User: The target is a YCII-related domain-containing protein from Micrococcales.

Target sequence: MTTYLVLLAGAENEWSDADPADRARWHQEHLTFGRVVGDAILGGEALAGVDTATTLRRRTGTVQLTDGPFAETAEQIGGFYLIEATDLDQVVTWCALLPEIYSIEIRPCIQLEGPEA

Starting nanobody, numbered sequentially: QVQLVESGGGSVQAGGSLRLSCAASGNPDSLWYMGWFRQGPGKEREGVASINVRNGRTYYTDSVKGRFTISQDNAKNTIYLQMNSLKPEDTAMYFCAGTTYFTFGRLPPESYEYWGRGTQVTVSS

Co-folded model of the target and the binder:
Amino acid sequence: MTTYLVLLAGAENEWSDADPADRARWHQEHLTFGRVVGDAILGGEALAGVDTATTLRRRTGTVQLTDGPFAETAEQIGGFYLIEATDLDQVVTWCALLPEIYSIEIRPCIQLEGPEA
Amino acid sequence: QVQLVESGGGSVQAGGSLRLSCAASGNPDSLWYMGWFRQGPGKEREGVASINVRNGRTYYTDSVKGRFTISQDNAKNTIYLQMNSLKPEDTAMYFCAGTTYFTFGRLPPESYEYWGRGTQVTVSS
Repeated sequence: MTTYLVLLAGAENEWSDADPADRARWHQEHLTFGRVVGDAILGGEALAGVDTATTLRRRTGTVQLTDGPFAETAEQIGGFYLIEATDLDQVVTWCALLPEIYSIEIRPCIQLEGPEA
Repeated sequence: QVQLVESGGGSVQAGGSLRLSCAASGNPDSLWYMGWFRQGPGKEREGVASINVRNGRTYYTDSVKGRFTISQDNAKNTIYLQMNSLKPEDTAMYFCAGTTYFTFGRLPPESYEYWGRGTQVTVSS
């Protein structure tokens, strides 16, 4: 079993501009995903809009804050799941149930053994 | 199967307080979320407050923020709704609900699988 981070990305205007029937359908697709994946979901959250993001950098030793996400892209992260699965093919199969408006990034988690010298 | 039993409803004057309780039985450890919902005369059922029973995070509809508090007692598999500064608009049948599945929609009734019978709350002016 491996834990996967599942990032849900999309253009925020596509969600906000969609008619209520599309938003209702996407909500039902999320409910279906939750029921099908079941206890393999370890957690997740829907995120506030990208206009609430703050980016902190300290590479020069001084805290620098910038409004917005750390990367400016056509698609913004709007939510995530943590999912335990046997392999990537299983996660892909489950994620096909999610709304088609998302670009979905799936990345395996690792265990850290401690600092390496 | 999860069973939910509400108690604590009643009549109170505007500005008053009530505390609702909901006890879960029949496999309550399977729950992800529990919540309180209400239905006024001629209205659809709406989410009031919910709690992720695994981590304690709470969610509220805007009209009750600052007045209502959801809480839990894990040892008793029970959630509570403390309702303060009650208004006549809060008059409704209040339902306890639970779901065994993860969901982002913590207040929509469609996310919830198990429902109690409800308890009436009446707020007079």

Expert: Every structure here, and every gain or loss in binding, is a computational estimate rather than a measurement.

User: How does F102Y, in the nanobody's CDR3, alter the interaction?

Expert: It is predicted to weaken it. Either ring rests against the target's I41, G43, G44 and Y81, and tyrosine adds a hydrogen bond to the G44 backbone. Nearby, the binder's Y101 trades target G34 for L31. These contacts don't explain the loss, and the starting design remains the baseline.

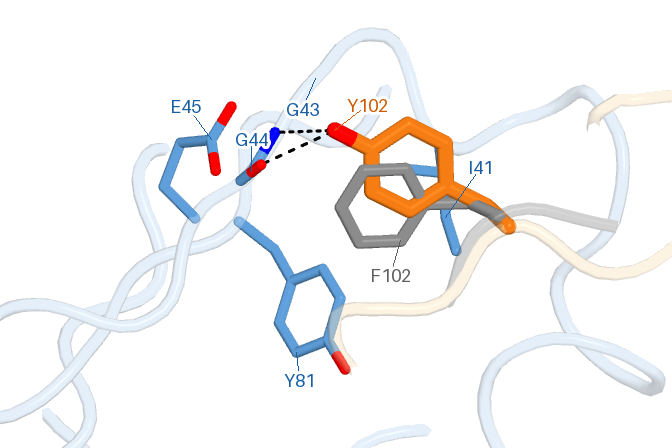
F102Y beside target I41, G43, G44, E45 and Y81, with the old side chain gray, the new one orange and target residues blue. Dashes in these pictures mark polar contacts in a single prediction; the discussion ignores those that don't recur across predictions.

User: Would F104L be preferred over the baseline?

Expert: Yes, it is predicted to bind better. In CDR3, F104 contacts the target's H30, G44, E45, A46 and Y81, while leucine keeps G44, E45 and Y81. A smaller, flexible hydrophobic side chain may fit these strand residues more comfortably. This mutant becomes the baseline.

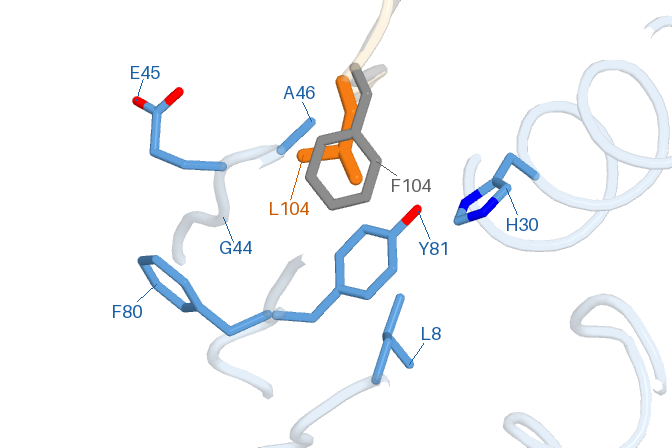
F104L near target H30, G44, E45, A46 and Y81.

User: Does binding get better or worse with R106G?

Expert: Worse, by the prediction. The CDR3 arginine forms a salt bridge with the target's E45 and a hydrogen bond to its G44 backbone. Glycine has no side chain to supply either and makes no lasting contact, so the baseline stays.

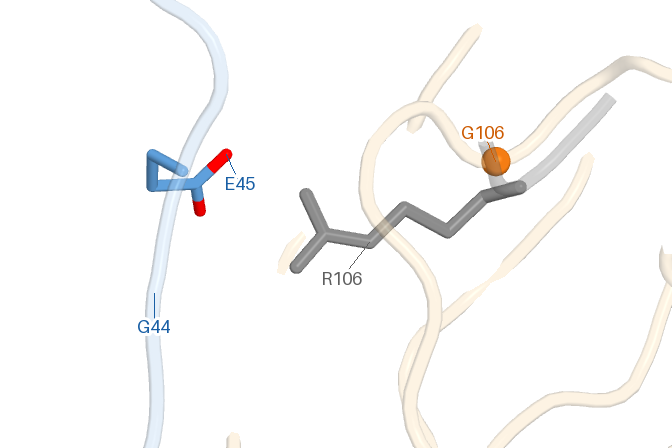
R106G beside target G44 and E45.

User: What does R106L do to the interaction?

Expert: The modelled interaction is greatly diminished. Leucine loses both of arginine's polar links and only grazes target H27. The binder's W32 and T103 gain contacts with target L42 and L31, but its R54 loses a salt bridge to D39 and its S111 a hydrogen bond to H27. The disruption appears to spread, and R106 is kept.

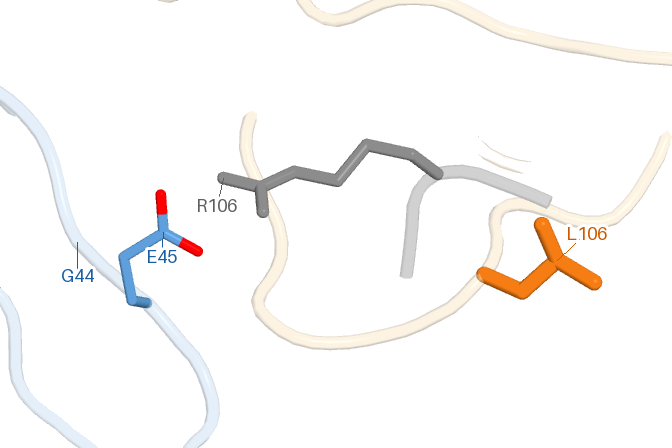
R106L beside target G44 and E45.

User: Would Y101D engage the target better than the baseline?

Expert: No, the baseline is expected to bind far better. In CDR3, Y101 lies against R35 on a target helix, whereas the aspartate mutant has no reliably predicted placement. Despite that nearby positive charge, the position may need nonpolar surface.

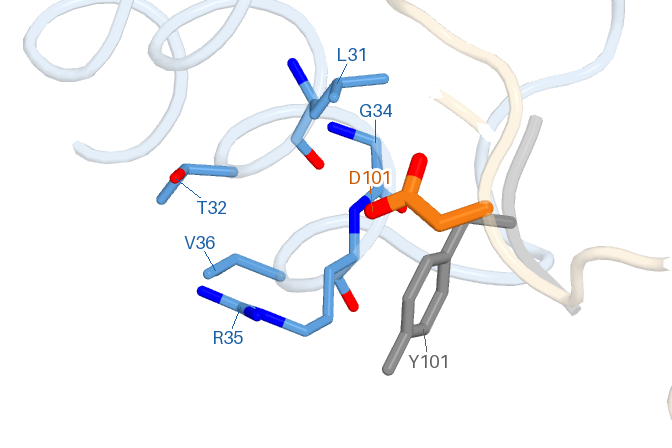
Y101D laid onto the earlier design's pose, near target L31, G34 and R35.

User: Is binding better or worse with Y101V/F102Y/P108L?

Expert: Much better, according to the prediction. Where Y101 meets only the target's R35, valine nestles against L31, G34 and R35. Y102 keeps target I41, G43 and Y81, and hydrogen-bonds to the G44 backbone in place of packing there. L108, also in CDR3, contacts target H27 as proline does.

A compact hydrophobic residue plausibly suits the helix, but no change can take individual credit, and F102Y alone is unfavorable in the starting design. All three join F104L in the new baseline.

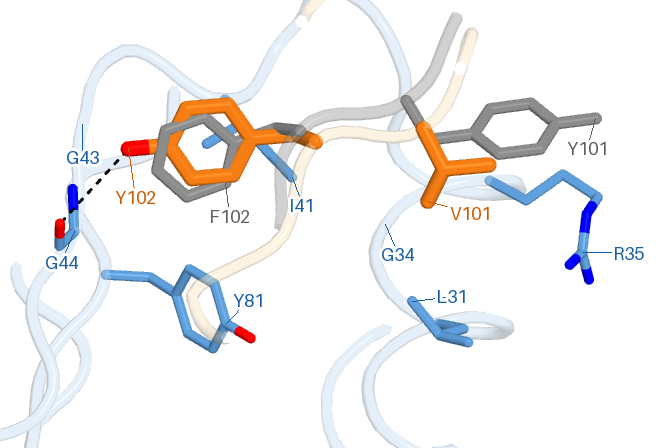
F102Y and Y101V with target L31, G34, R35, I41, G43, G44 and Y81.

User: How does V101I/Y102L/R106W affect the interaction?

Expert: Predicted binding falls sharply, and the mutant finds no dependable position on the target. It enlarges the valine that lies against the helix and removes both side chains that hydrogen-bond to target G44, along with the salt bridge to E45. Losing R106 is a likely contributor, given its single mutants. The baseline stands.

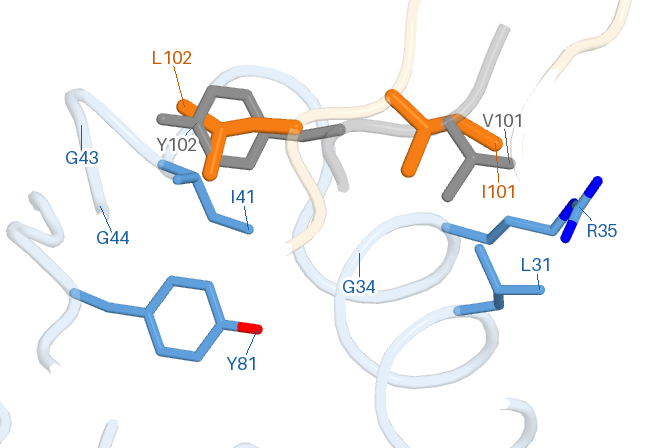
Y102L and V101I with target L31, G34, R35, I41, G43, G44 and Y81.

User: Would R54K/E110F/S111G be preferred over the baseline?

Expert: No, its computed binding is far weaker. In CDR2, R54 pairs with D39 in a target loop, but lysine holds no stable contact despite its charge. In CDR3, F110 settles against target H27, Q28 and L31, where glutamate only skims H27 and L31. G111 gives up serine's hydrogen bond to H27 and just brushes L31. The added packing apparently cannot replace two polar links.

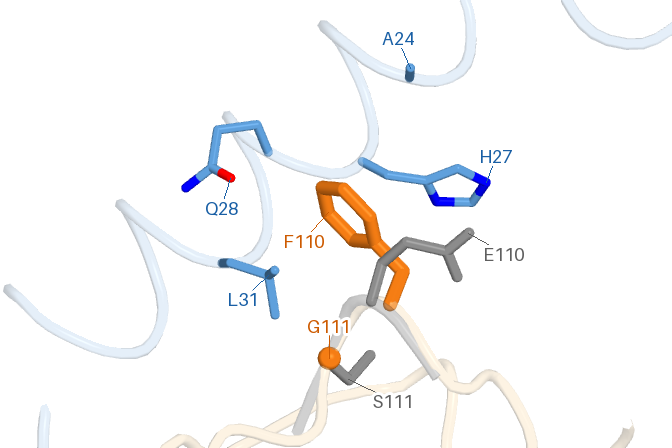
E110F and S111G near target A24, H27, Q28 and L31.

User: Is binding stronger or weaker with W32Q/G105T/R106H?

Expert: Far weaker, in the model. Q32, in CDR1, loses tryptophan's light touch on target G38, D39 and I41. T105, in CDR3, packs against and hydrogen-bonds to target H27, which glycine hardly reaches. H106, shorter than arginine and mostly neutral, loses both polar links and only grazes target E45.

The binder's Y59 picks up E45 and its Y102 gains packing on G44, but Y102 loses target Y81 and V101 loses L31. Giving up R106 probably contributes again, and the baseline stays.

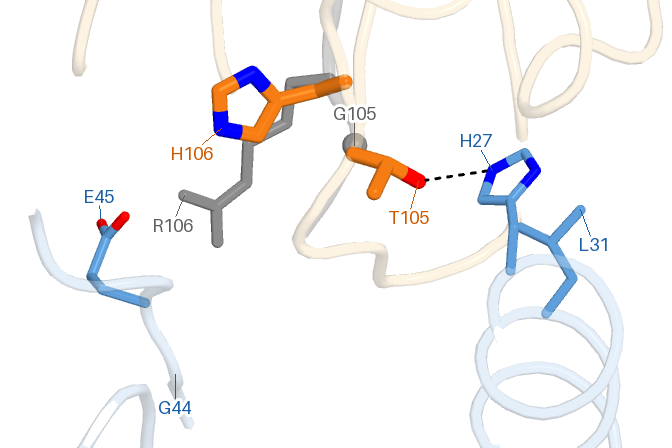
G105T and R106H with target H27, L31, G44 and E45.

User: How does V101N alter the interaction?

Expert: The predicted interaction is diminished. Asparagine keeps the target's R35 but loses valine's contacts with L31 and G34. The two are similar in size, which suggests that nonpolar character matters here. V101 stays.

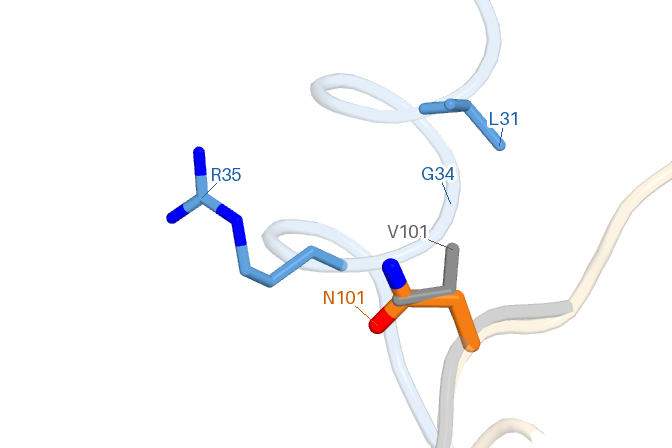
V101N beside target L31, G34 and R35.

User: Would R106L be preferred now that the baseline carries Y101V/F102Y/P108L?

Expert: No, it is predicted to bind much more weakly. Without arginine's links to target G44 and E45, no trustworthy binding arrangement emerges. The other changes do not seem to make R106 dispensable.

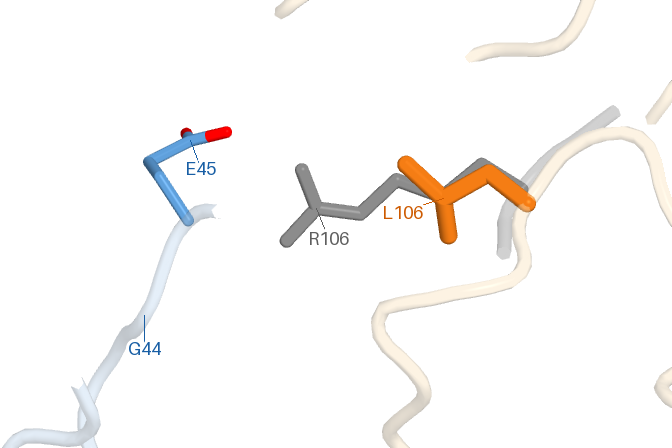
R106L near target G44 and E45.

User: Does binding get better or worse with R57E/R106K/L108Y?

Expert: Much worse, as computed. K106 preserves both links to target G44 and E45, Y108 contacts target H27 as leucine does, and the binder's E113 gains a salt bridge to R35. But E57, in CDR2, loses arginine's salt bridge to target E45 and makes no lasting contact. That charge reversal is the likeliest cause, though it is not isolated. The baseline holds.

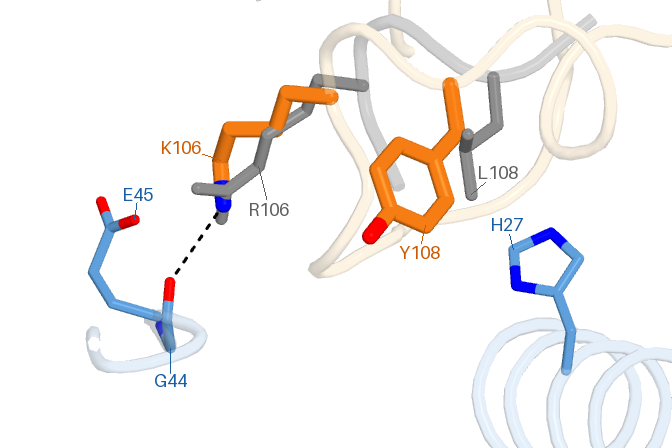
R106K and L108Y with target H27, G44 and E45.

User: What does S111A do to the interaction?

Expert: It greatly weakens the predicted interaction. Serine hydrogen-bonds to the target's H27, while alanine only brushes L31. The binder's Y102 gains packing on target G44, evidently without compensating. Since only a hydroxyl is removed, that bond looks important, and S111 stays.

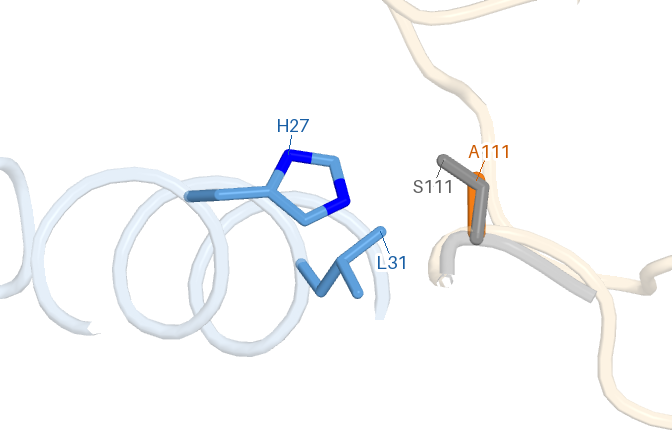
S111A beside target H27 and L31.

User: Would Y102I/G105K/L108Y engage the target better than the baseline?

Expert: No, the baseline is expected to bind far better, and the mutant cannot be placed with confidence. I102 lacks the ring and hydroxyl that engage target I41, G43, G44 and Y81. K105 and Y108 add bulk near target H27, which glycine skims and leucine rests against. Lost packing or crowding could be responsible.

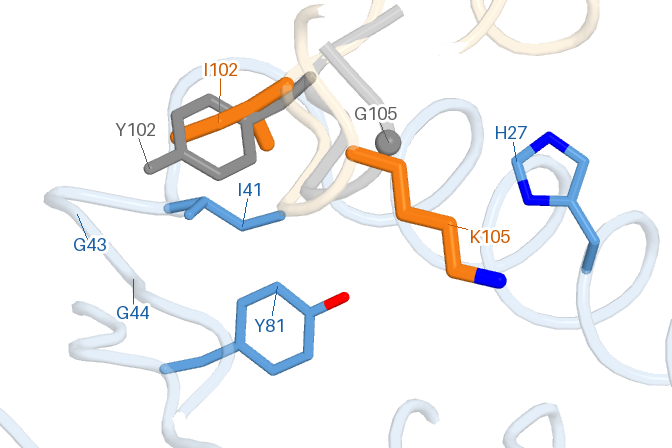
Y102I and G105K with target H27, I41, G43, G44 and Y81.

User: Is binding better or worse with Y102F/L108I/S111L?

Expert: Worse, by the prediction. F102 keeps target I41, G43 and Y81 but packs against G44 instead of hydrogen-bonding to it. I108 retains target H27, and L111 swaps serine's bond to H27 for nonpolar contact with H27 and L31. The binder's E113 gains a salt bridge to R35. The two lost hydrogen bonds may outweigh these gains, and the baseline stays.

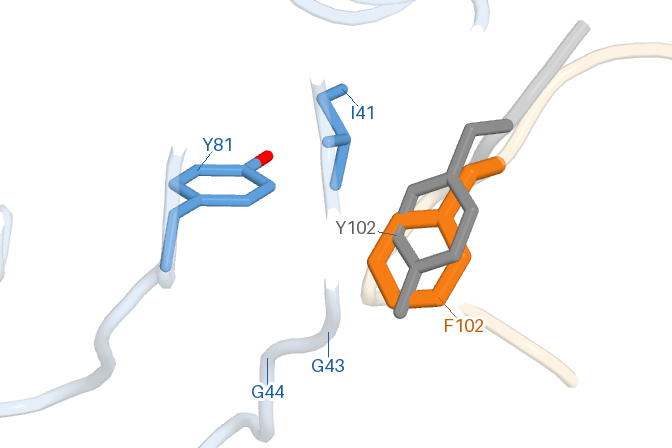
Y102F with target I41, G43, G44 and Y81.

User: How does T103I alter the interaction?

Expert: Modelled binding is diminished. In CDR3, threonine lightly touches target H27 and L31, and isoleucine only L31. The neighboring Y102 gains packing on target G44 but loses Y81, so the larger side chain may nudge the loop. T103 is kept.

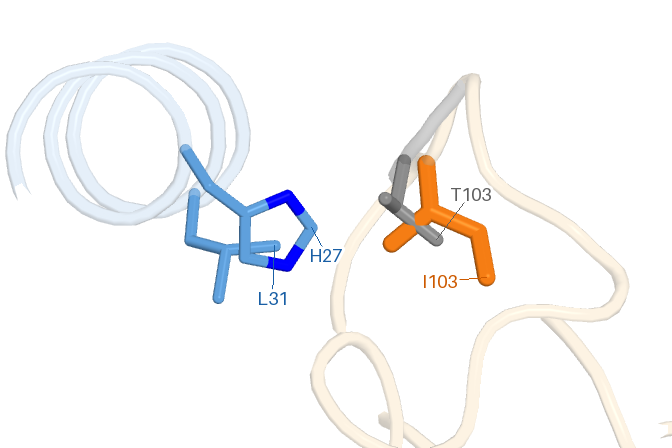
T103I beside target H27 and L31.

User: Which design comes out best overall?

Expert: The Y101V/F102Y/F104L/P108L mutant, which has a confidently modelled interface and is predicted to bind far better than the start.

Its sequence is: QVQLVESGGGSVQAGGSLRLSCAASGNPDSLWYMGWFRQGPGKEREGVASINVRNGRTYYTDSVKGRFTISQDNAKNTIYLQMNSLKPEDTAMYFCAGTTVYTLGRLLPESYEYWGRGTQVTVSS

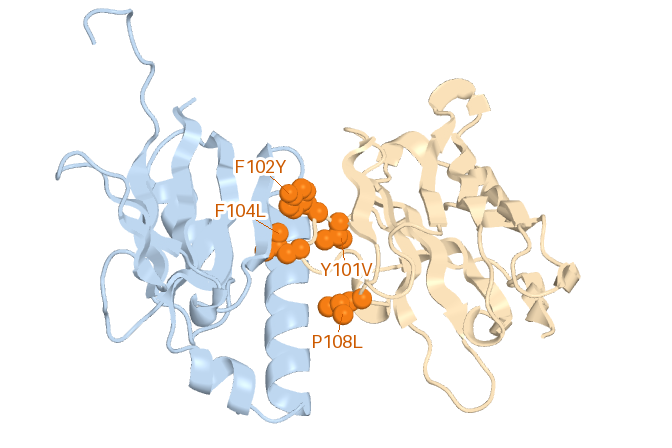
The whole final complex, with the target pale blue, the binder pale orange and side chains that differ from the start as orange spheres.

User: What does this target want from a binder?

Expert: The predictions favor hydrophobic CDR3 contacts surrounded by specific polar links. Binder position 101 suits a compact nonpolar residue such as valine against target L31, G34 and R35. Position 102 appears to suit an aromatic ring against I41, G43 and Y81, with tyrosine favored only alongside other changes. Leucine is preferred to phenylalanine at 104, over target G44, E45, A46 and Y81, and L108 covers target H27, though its own contribution is unresolved.

The best-supported polar residues are the binder's R106, reaching target G44 and E45, and S111, bonding to target H27. R54 and R57 pair with target D39 and E45, but are changed only in combinations.

The predictions argue against aspartate or asparagine at 101, isoleucine at 103, losing the positive charge at 106, and trading these polar links for extra hydrophobic contact.